# A nanobody against an SCP2 domain, swap by swap

The target is an SCP2 domain-containing protein from Gammaproteobacteria: MKMTLLLIALGLKLQANALLDQSFRKKIRHINRIVVIKTADGKHSYSYLFRNNMIFCHPGSNKHATVELIWADPEKALQVMLSNEQLDTFSAMGKGELVIKGNFQDALWFTDIAT

The starting binder is a nanobody (VHH): DVQLVESGGGLVQAGGSLRVSCAASGRTSSINAVGWFRQAPGKEREFVAAINLRLGMTYYADSVKGRFTISRDSAKNTVYLQMNSLKPEDTAVYYCAATIDKIVGPPRFETLYNYWGQGTQVTVSS

Backbone model:
Amino acid sequence: MKMTLLLIALGLKLQANALLDQSFRKKIRHINRIVVIKTADGKHSYSYLFRNNMIFCHPGSNKHATVELIWADPEKALQVMLSNEQLDTFSAMGKGELVIKGNFQDALWFTDIAT
Amino acid sequence: DVQLVESGGGLVQAGGSLRVSCAASGRTSSINAVGWFRQAPGKEREFVAAINLRLGMTYYADSVKGRFTISRDSAKNTVYLQMNSLKPEDTAVYYCAATIDKIVGPPRFETLYNYWGQGTQVTVSS
Repeated sequence: MKMTLLLIALGLKLQANALLDQSFRKKIRHINRIVVIKTADGKHSYSYLFRNNMIFCHPGSNKHATVELIWADPEKALQVMLSNEQLDTFSAMGKGELVIKGNFQDALWFTDIAT
Repeated sequence: DVQLVESGGGLVQAGGSLRVSCAASGRTSSINAVGWFRQAPGKEREFVAAINLRLGMTYYADSVKGRFTISRDSAKNTVYLQMNSLKPEDTAVYYCAATIDKIVGPPRFETLYNYWGQGTQVTVSS
């Protein structure tokens, strides 16, 4: 399964939740954050923009990102993200498979809303 | 803006020791982590060691663990890499790098670093 497809699918999931889930809408209300997920080799990156209770996505990095989630390699990123378990994400951080650049509280918030 | 200058490189015999220094100038209070990378001829640049200046945590590549020690002197805005038990395989240009971004996790990827020095040559003869 390709990393690019997973990143796109996550964006669609988040956008669908913003439209269909009132509890999710409360979690993103008044949030102004830009989250980038990328791989350390620079081959995969995707940006998730939270603004005005809406979610916009684009391929590539964003220089205005408040936080970047940087995966050591795409195969591990796929494995952990597809598990949809927050504990697996925390374990990846402890092993150095995932490194957070920027506002760590935004990273915690993002992992919460994306699960 | 941050400027980094490496020094202390040179020629040393296998089994010997060498200390390289990374002197920072400019907005040094904004630096959150400093890393050392190295590049041997014909090879990709690789991670060697790093220190997270906010947490005081140090990180090492497996190939240098137990032999290299990273430390800092905040009064001089300088980070040191003490290299002991040197091997010919340690021969490379050693680069200092710094980031002003907050980092959680081992700061071992080049993409994490905003500022880079020019490098200092370390040569280990057999």

Numbering runs sequentially along each chain, with no antibody scheme. The effect of each change is inferred from a prediction of the complex, so structures and outcomes are computed, not measured.

The site centers on a target strand running from L98 to K101, flanked by G96, E97 and G102. Around it lie strand residues I70 and W71, loop residues A40 and A72, and helical residues M93, G94 and F104.

The starting nanobody engages this mostly nonpolar surface through CDR3. Binder K102 and V104 form backbone hydrogen bonds with target G102 and I100, much as neighboring strands do in a sheet. Binder D101 makes a salt bridge with target K101, while binder F109 covers target A40, I70, A72 and V99.

Each step is compared with the parent sequence, meaning the best design so far.

## Step 1: I100T/I103L/V104W

With these three CDR3 swaps, predicted affinity rises. Binder W104 keeps valine's backbone bond to target I100 and its contacts with target I100 and F104. It adds a hydrogen bond to the backbone of target G102, which an indole NH can donate and a valine side chain cannot.

Binder L103 reaches target V99 as well as K101, while binder position 100 makes no lasting contact before or after. Elsewhere, binder T111 loses its bond to target K38, and both T111 and binder L112 leave target I70. The new hydrogen bond may help, but this step cannot apportion credit. All three swaps enter the parent sequence.

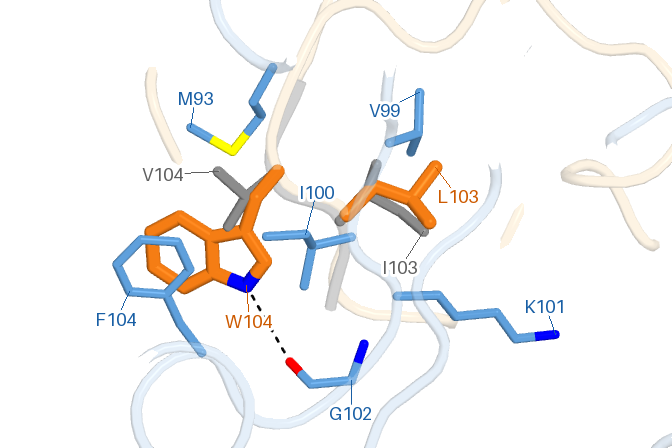
Binder V104W and I103L beside target V99, I100, K101, G102 and F104, with old side chains gray, new ones orange and target residues blue. These views use one predicted model apiece and draw its polar contacts as dashes; the discussion ignores those that don't recur across predictions.

## Step 2: A33T

Predicted affinity is higher with this CDR1 swap. Neither alanine nor threonine is in steady contact with the target, so the interface offers no explanation. An indirect effect on loop shape is possible. T33 is carried forward.

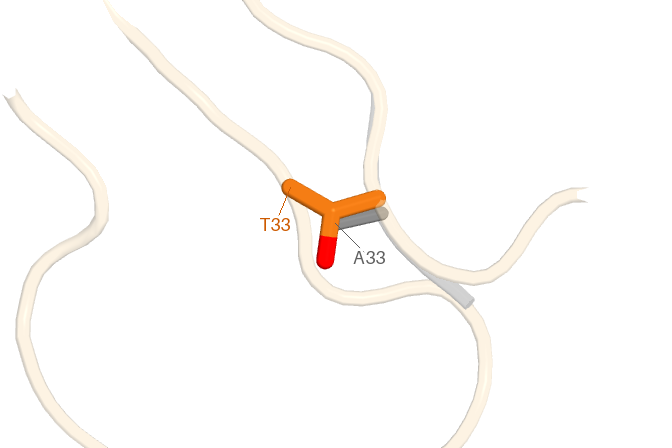
Binder A33T, with no target residue near enough to draw.

## Step 3: W104V/F109P

Predicted affinity falls sharply, and the binder can no longer be placed reliably. In the parent sequence, W104 lies against target I100 and F104, and F109 spans target A40, I70, W71, A72 and V99. Replacing both aromatics with small residues probably removes much of the buried surface. The pair is discarded.

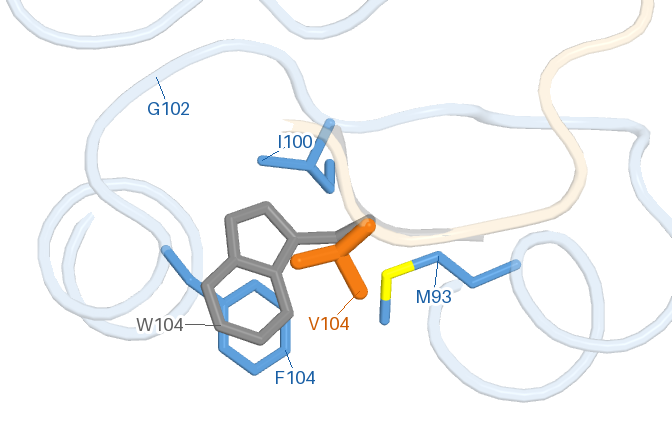
Binder W104V near target M93, I100, G102 and F104.

## Step 4: P106N

This single CDR3 swap gives a much lower predicted affinity, with no dependable model of the complex. Binder P106 rests against target G96, whose lack of a side chain lets a ring approach closely. Proline also restricts the backbone, so the more flexible, polar asparagine may sacrifice both fit and loop shape. The parent sequence keeps P106.

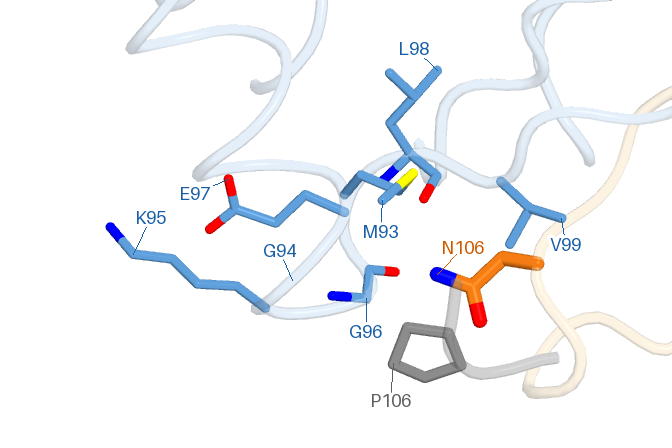
Binder P106N, laid onto the earlier design's pose, near the target stretch from M93 to V99.

## Step 5: K102E/W104V

Here predicted affinity falls a long way. Binder E102 preserves the backbone bond to target G102 despite the charge reversal. Binder V104 still pairs with the backbone of target I100 and touches target F104, but it loses tryptophan's packing against I100 and its bond to G102. The visible losses are at position 104, although the new charge could also contribute. Neither swap is kept.

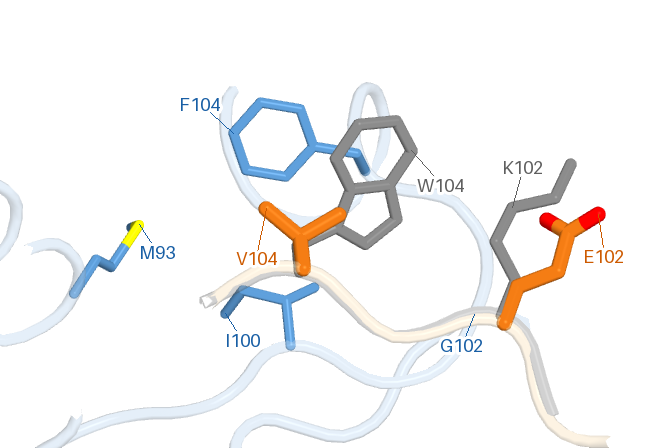
Binder W104V and K102E with target M93, I100, G102 and F104.

## Step 6: W104I/F109Y

Predicted affinity is far lower, and the binding arrangement becomes uncertain. Isoleucine is nonpolar, but it cannot reproduce the side-chain bond from binder W104 to target G102. Tyrosine brings a hydroxyl to the position where binder F109 covers the nonpolar patch around target I70 and V99. Either swap could be responsible, and both are dropped.

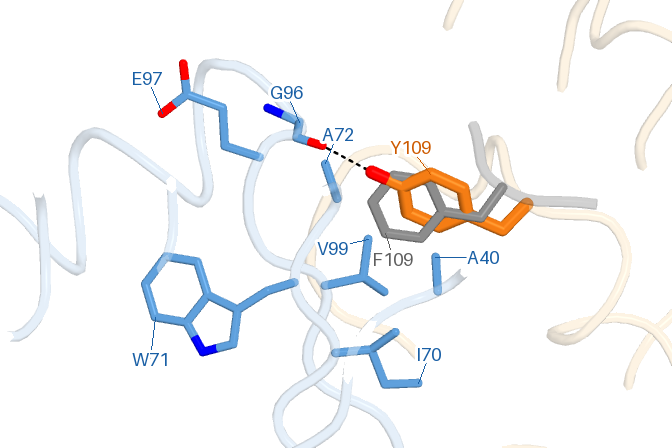
Binder F109Y beside target A40, I70, W71, A72 and V99.

## Step 7: D101K/T111S

A large fall in predicted affinity follows these CDR3 swaps. The new binder lysine still touches target K101, but the salt bridge is gone and like charges now meet. Binder S111 retains the hydrogen bond that T111 makes in the parent sequence to the backbone of target A40. The charge reversal is therefore the likelier cause, though it is not tested alone. The parent sequence stands.

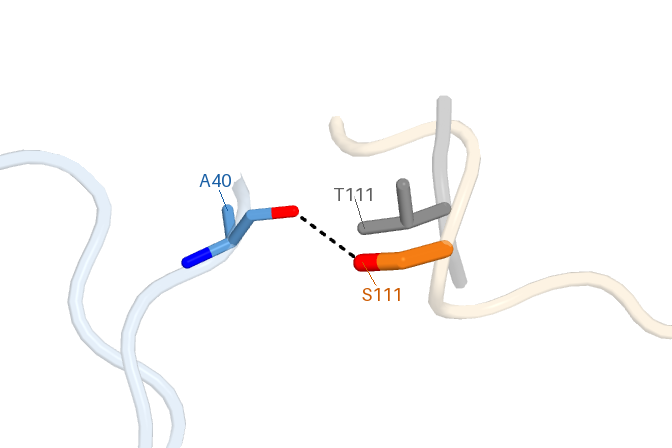
Binder T111S next to target A40.

## Step 8: G56D/K102I

Predicted affinity rises with this pair. Binder position 56, in CDR2, has no persistent target contact as glycine or aspartate. Binder I102 makes the same backbone bond to target G102 that lysine did, so the contacts do not account for the gain. Isoleucine's preference for extended backbones might suit the pairing, but its effect cannot be separated from that of D56. Both swaps join the parent sequence.

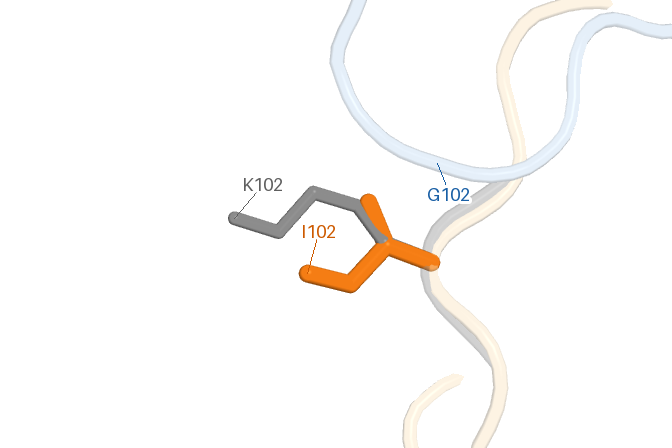
Binder K102I next to target G102.

## Step 9: D101P/L103H

The variant's predicted affinity is much lower, and no trustworthy pose emerges. Proline cannot replace the salt bridge between binder D101 and target K101. Histidine puts a polar ring where binder L103 lay against target V99 and K101. The swaps flank a residue that pairs with the target backbone, so they may disturb that pairing too. Neither is retained.

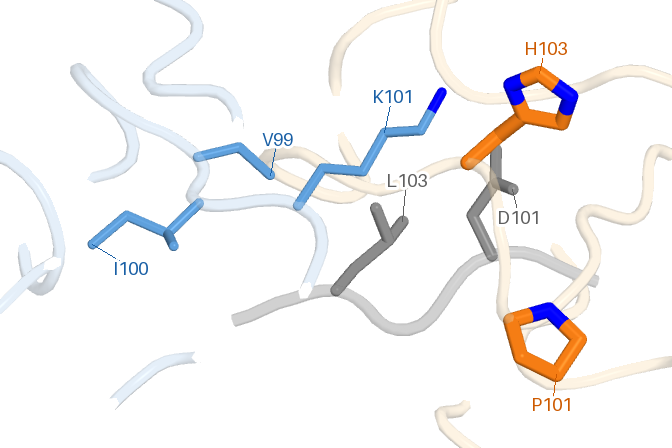
Binder L103H and D101P, laid onto the earlier design's pose, beside target V99, I100 and K101.

## Step 10: D101E/I102L/W104Y

Predicted affinity is lower after these three conservative swaps. Binder E101 still touches target K101 but forms no salt bridge, suggesting that reach matters as well as charge. Binder L102 keeps the backbone bond to target G102.

Binder Y104 preserves the backbone pairing and the contacts with target I100 and F104, yet lacks tryptophan's bond to G102. Either missing polar interaction could explain the decline. The parent sequence is unchanged.

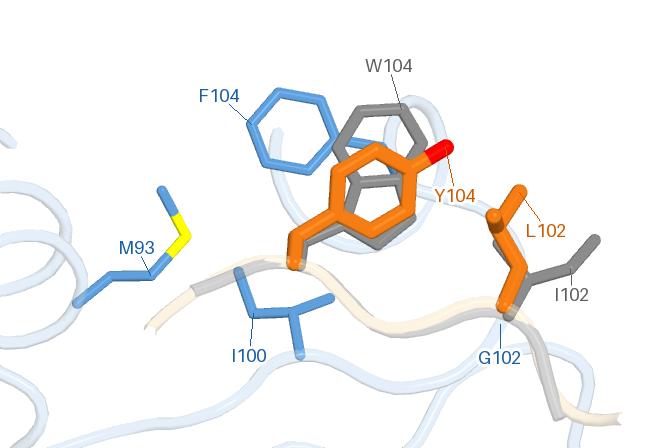
Binder W104Y and I102L with target M93, I100, G102 and F104.

## Step 11: L103P/P107A

Predicted affinity falls steeply, leaving the binder's position unresolved. Binder L103 contacts target V99 and K101 and sits between the two backbone-paired residues, where proline could distort the extended chain. Binder P107 only grazes target V99, but its ring may help shape CDR3. Both swaps are set aside.

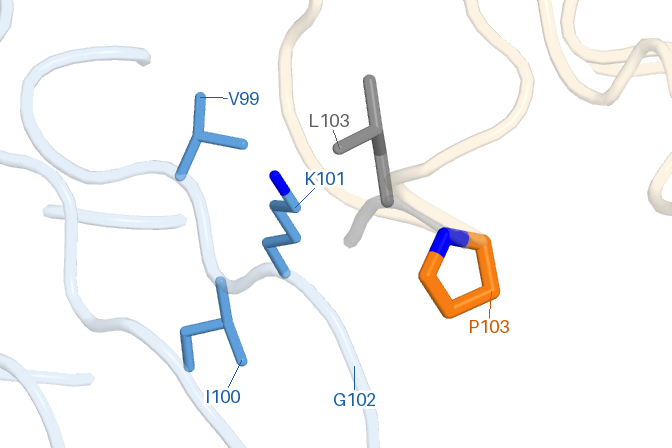
Binder L103P, laid onto the earlier design's pose, along target V99, I100, K101 and G102.

## Step 12: D101W/G105Y

These swaps leave predicted affinity far lower, without a reliable docked structure. Tryptophan removes the charge with which binder D101 pairs with target K101. Binder G105 just brushes target M93, and a tyrosine here may crowd the interface or disfavor a backbone conformation that glycine allows. The pair is not carried forward.

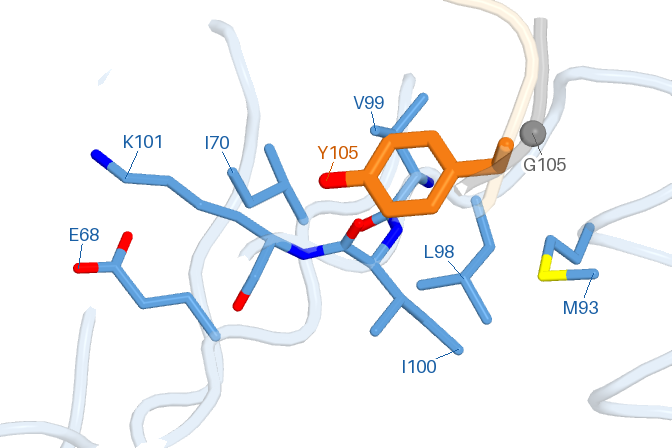
Binder G105Y, laid onto the earlier design's pose, near target I70, M93 and L98 to K101.

## Step 13: N32D/F109W

The result is a higher predicted affinity. Binder W109 retains phenylalanine's contacts with target A40, I70, W71, A72 and V99, and also reaches target L98. Binder L103 meanwhile loses touch with target V99, and position 32 in CDR1 has no stable contact in either form.

Fuller coverage of the nonpolar patch is a plausible reason for the gain, although D32 may contribute indirectly. Both swaps pass into the parent sequence.

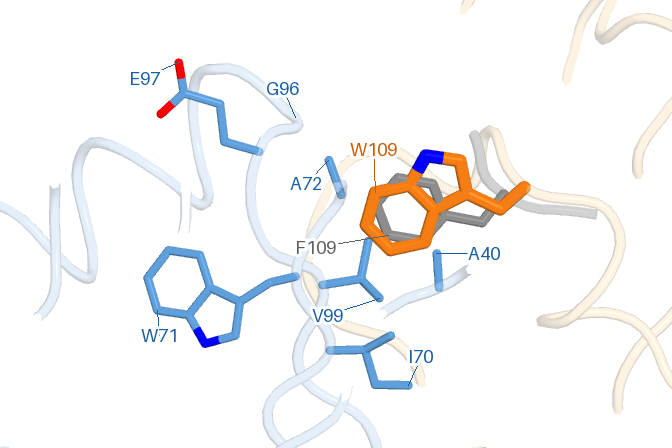
Binder F109W beside target A40, I70, W71, A72 and V99.

## Step 14: I102H/W104L

Predicted affinity falls substantially. Binder H102 maintains the backbone bond to target G102. Binder L104 keeps its own backbone bond and touches target M93 and F104, but gives up the packing against target I100 and the bond to G102. The new M93 contact seems a poor exchange, though histidine may share the blame. The swaps are discarded.

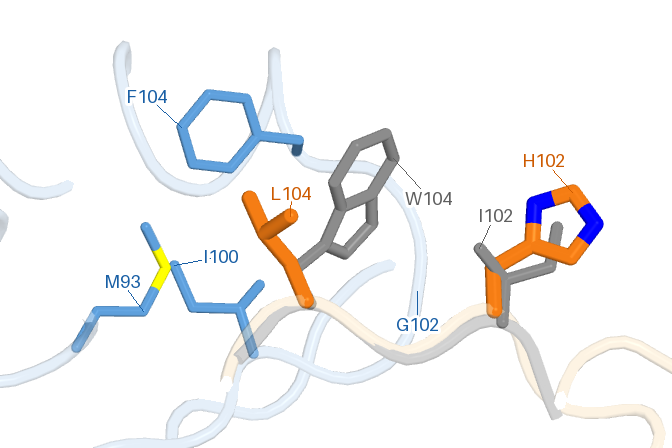
Binder W104L and I102H with target M93, I100, G102 and F104.

## Step 15: T111W

With tryptophan here, predicted affinity is lower. Binder W111 trades threonine's hydrogen bond to the backbone of target A40 for packing against target A40 and I70. At the same time, binder W109 loses target I70, W71 and L98. The two large rings appear to compete for one patch, so added bulk can cost a neighbor its fit. T111 stays.

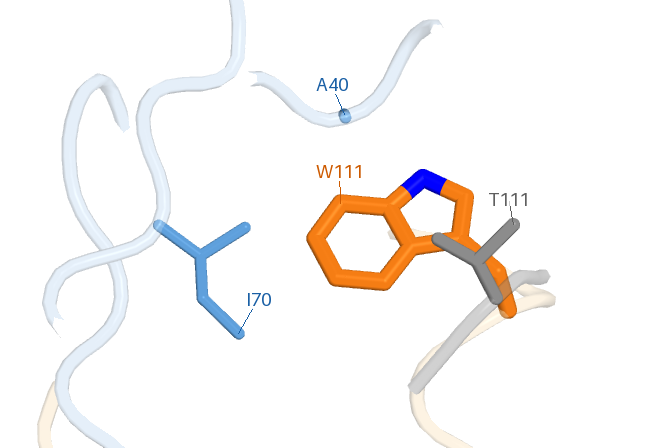
Binder T111W near target A40 and I70.

## Step 16: W104V

On its own, this swap makes predicted affinity fall sharply. Binder V104 keeps the backbone bond to target I100 and the contact with target F104, but loses the packing against I100 and the bond to G102. Binder W109 also slips away from target L98.

Because nothing else is swapped, this step isolates the value of tryptophan over valine in this background. Its broad ring and hydrogen-bond donor probably both matter. The parent sequence keeps W104.

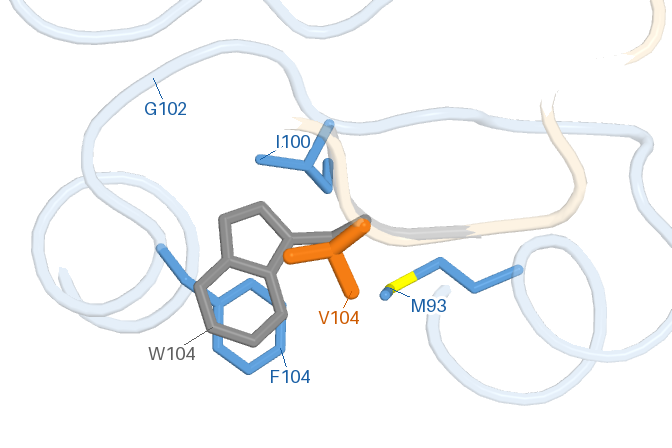
Binder W104V beside target M93, I100, G102 and F104.

## The best design

The best design overall comes from step 13: DVQLVESGGGLVQAGGSLRVSCAASGRTSSIDTVGWFRQAPGKEREFVAAINLRLDMTYYADSVKGRFTISRDSAKNTVYLQMNSLKPEDTAVYYCAATTDILWGPPRWETLYNYWGQGTQVTVSS

It carries N32D/A33T/G56D/I100T/K102I/I103L/V104W/F109W. Its predicted affinity is far higher than that of the starting nanobody, and its interface is modelled with confidence.

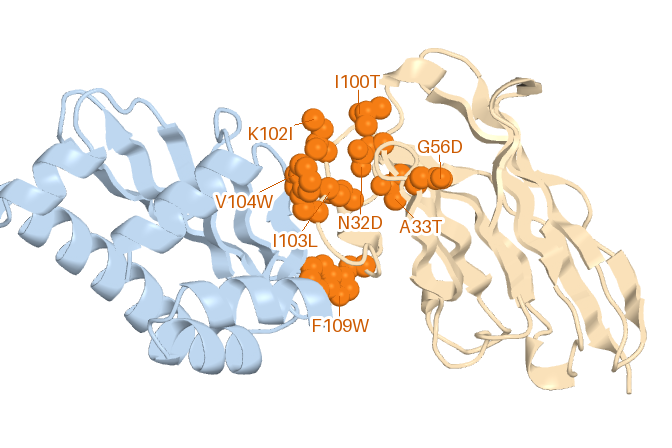
The whole final complex, with the target pale blue, the binder pale orange and side chains that differ from the start as orange spheres.

## What this target wants from a binder

The predictions favor a CDR3 that pairs its backbone with target G102 and I100 through binder positions 102 and 104. At 104 they favor tryptophan, which covers target I100 and F104 and donates a hydrogen bond to G102. At 102 the backbone bond survives several side chains, and isoleucine is the one carried forward.

A second large aromatic belongs at binder 109, over target A40, I70, W71, A72, L98 and V99, with tryptophan in the best design. Around these anchors, the predictions favor binder D101 for the salt bridge to target K101, proline at 106 against target G96, and a small hydroxyl side chain at 111 for the backbone of target A40. Binder L103 and L112 add nonpolar contact with target K101 and V99, respectively.

Single swaps argue against valine at binder 104, asparagine at 106 and tryptophan at 111. Combined swaps suggest, less firmly, avoiding loss of the aspartate at 101, proline or histidine at 103, and a bulky residue at 105.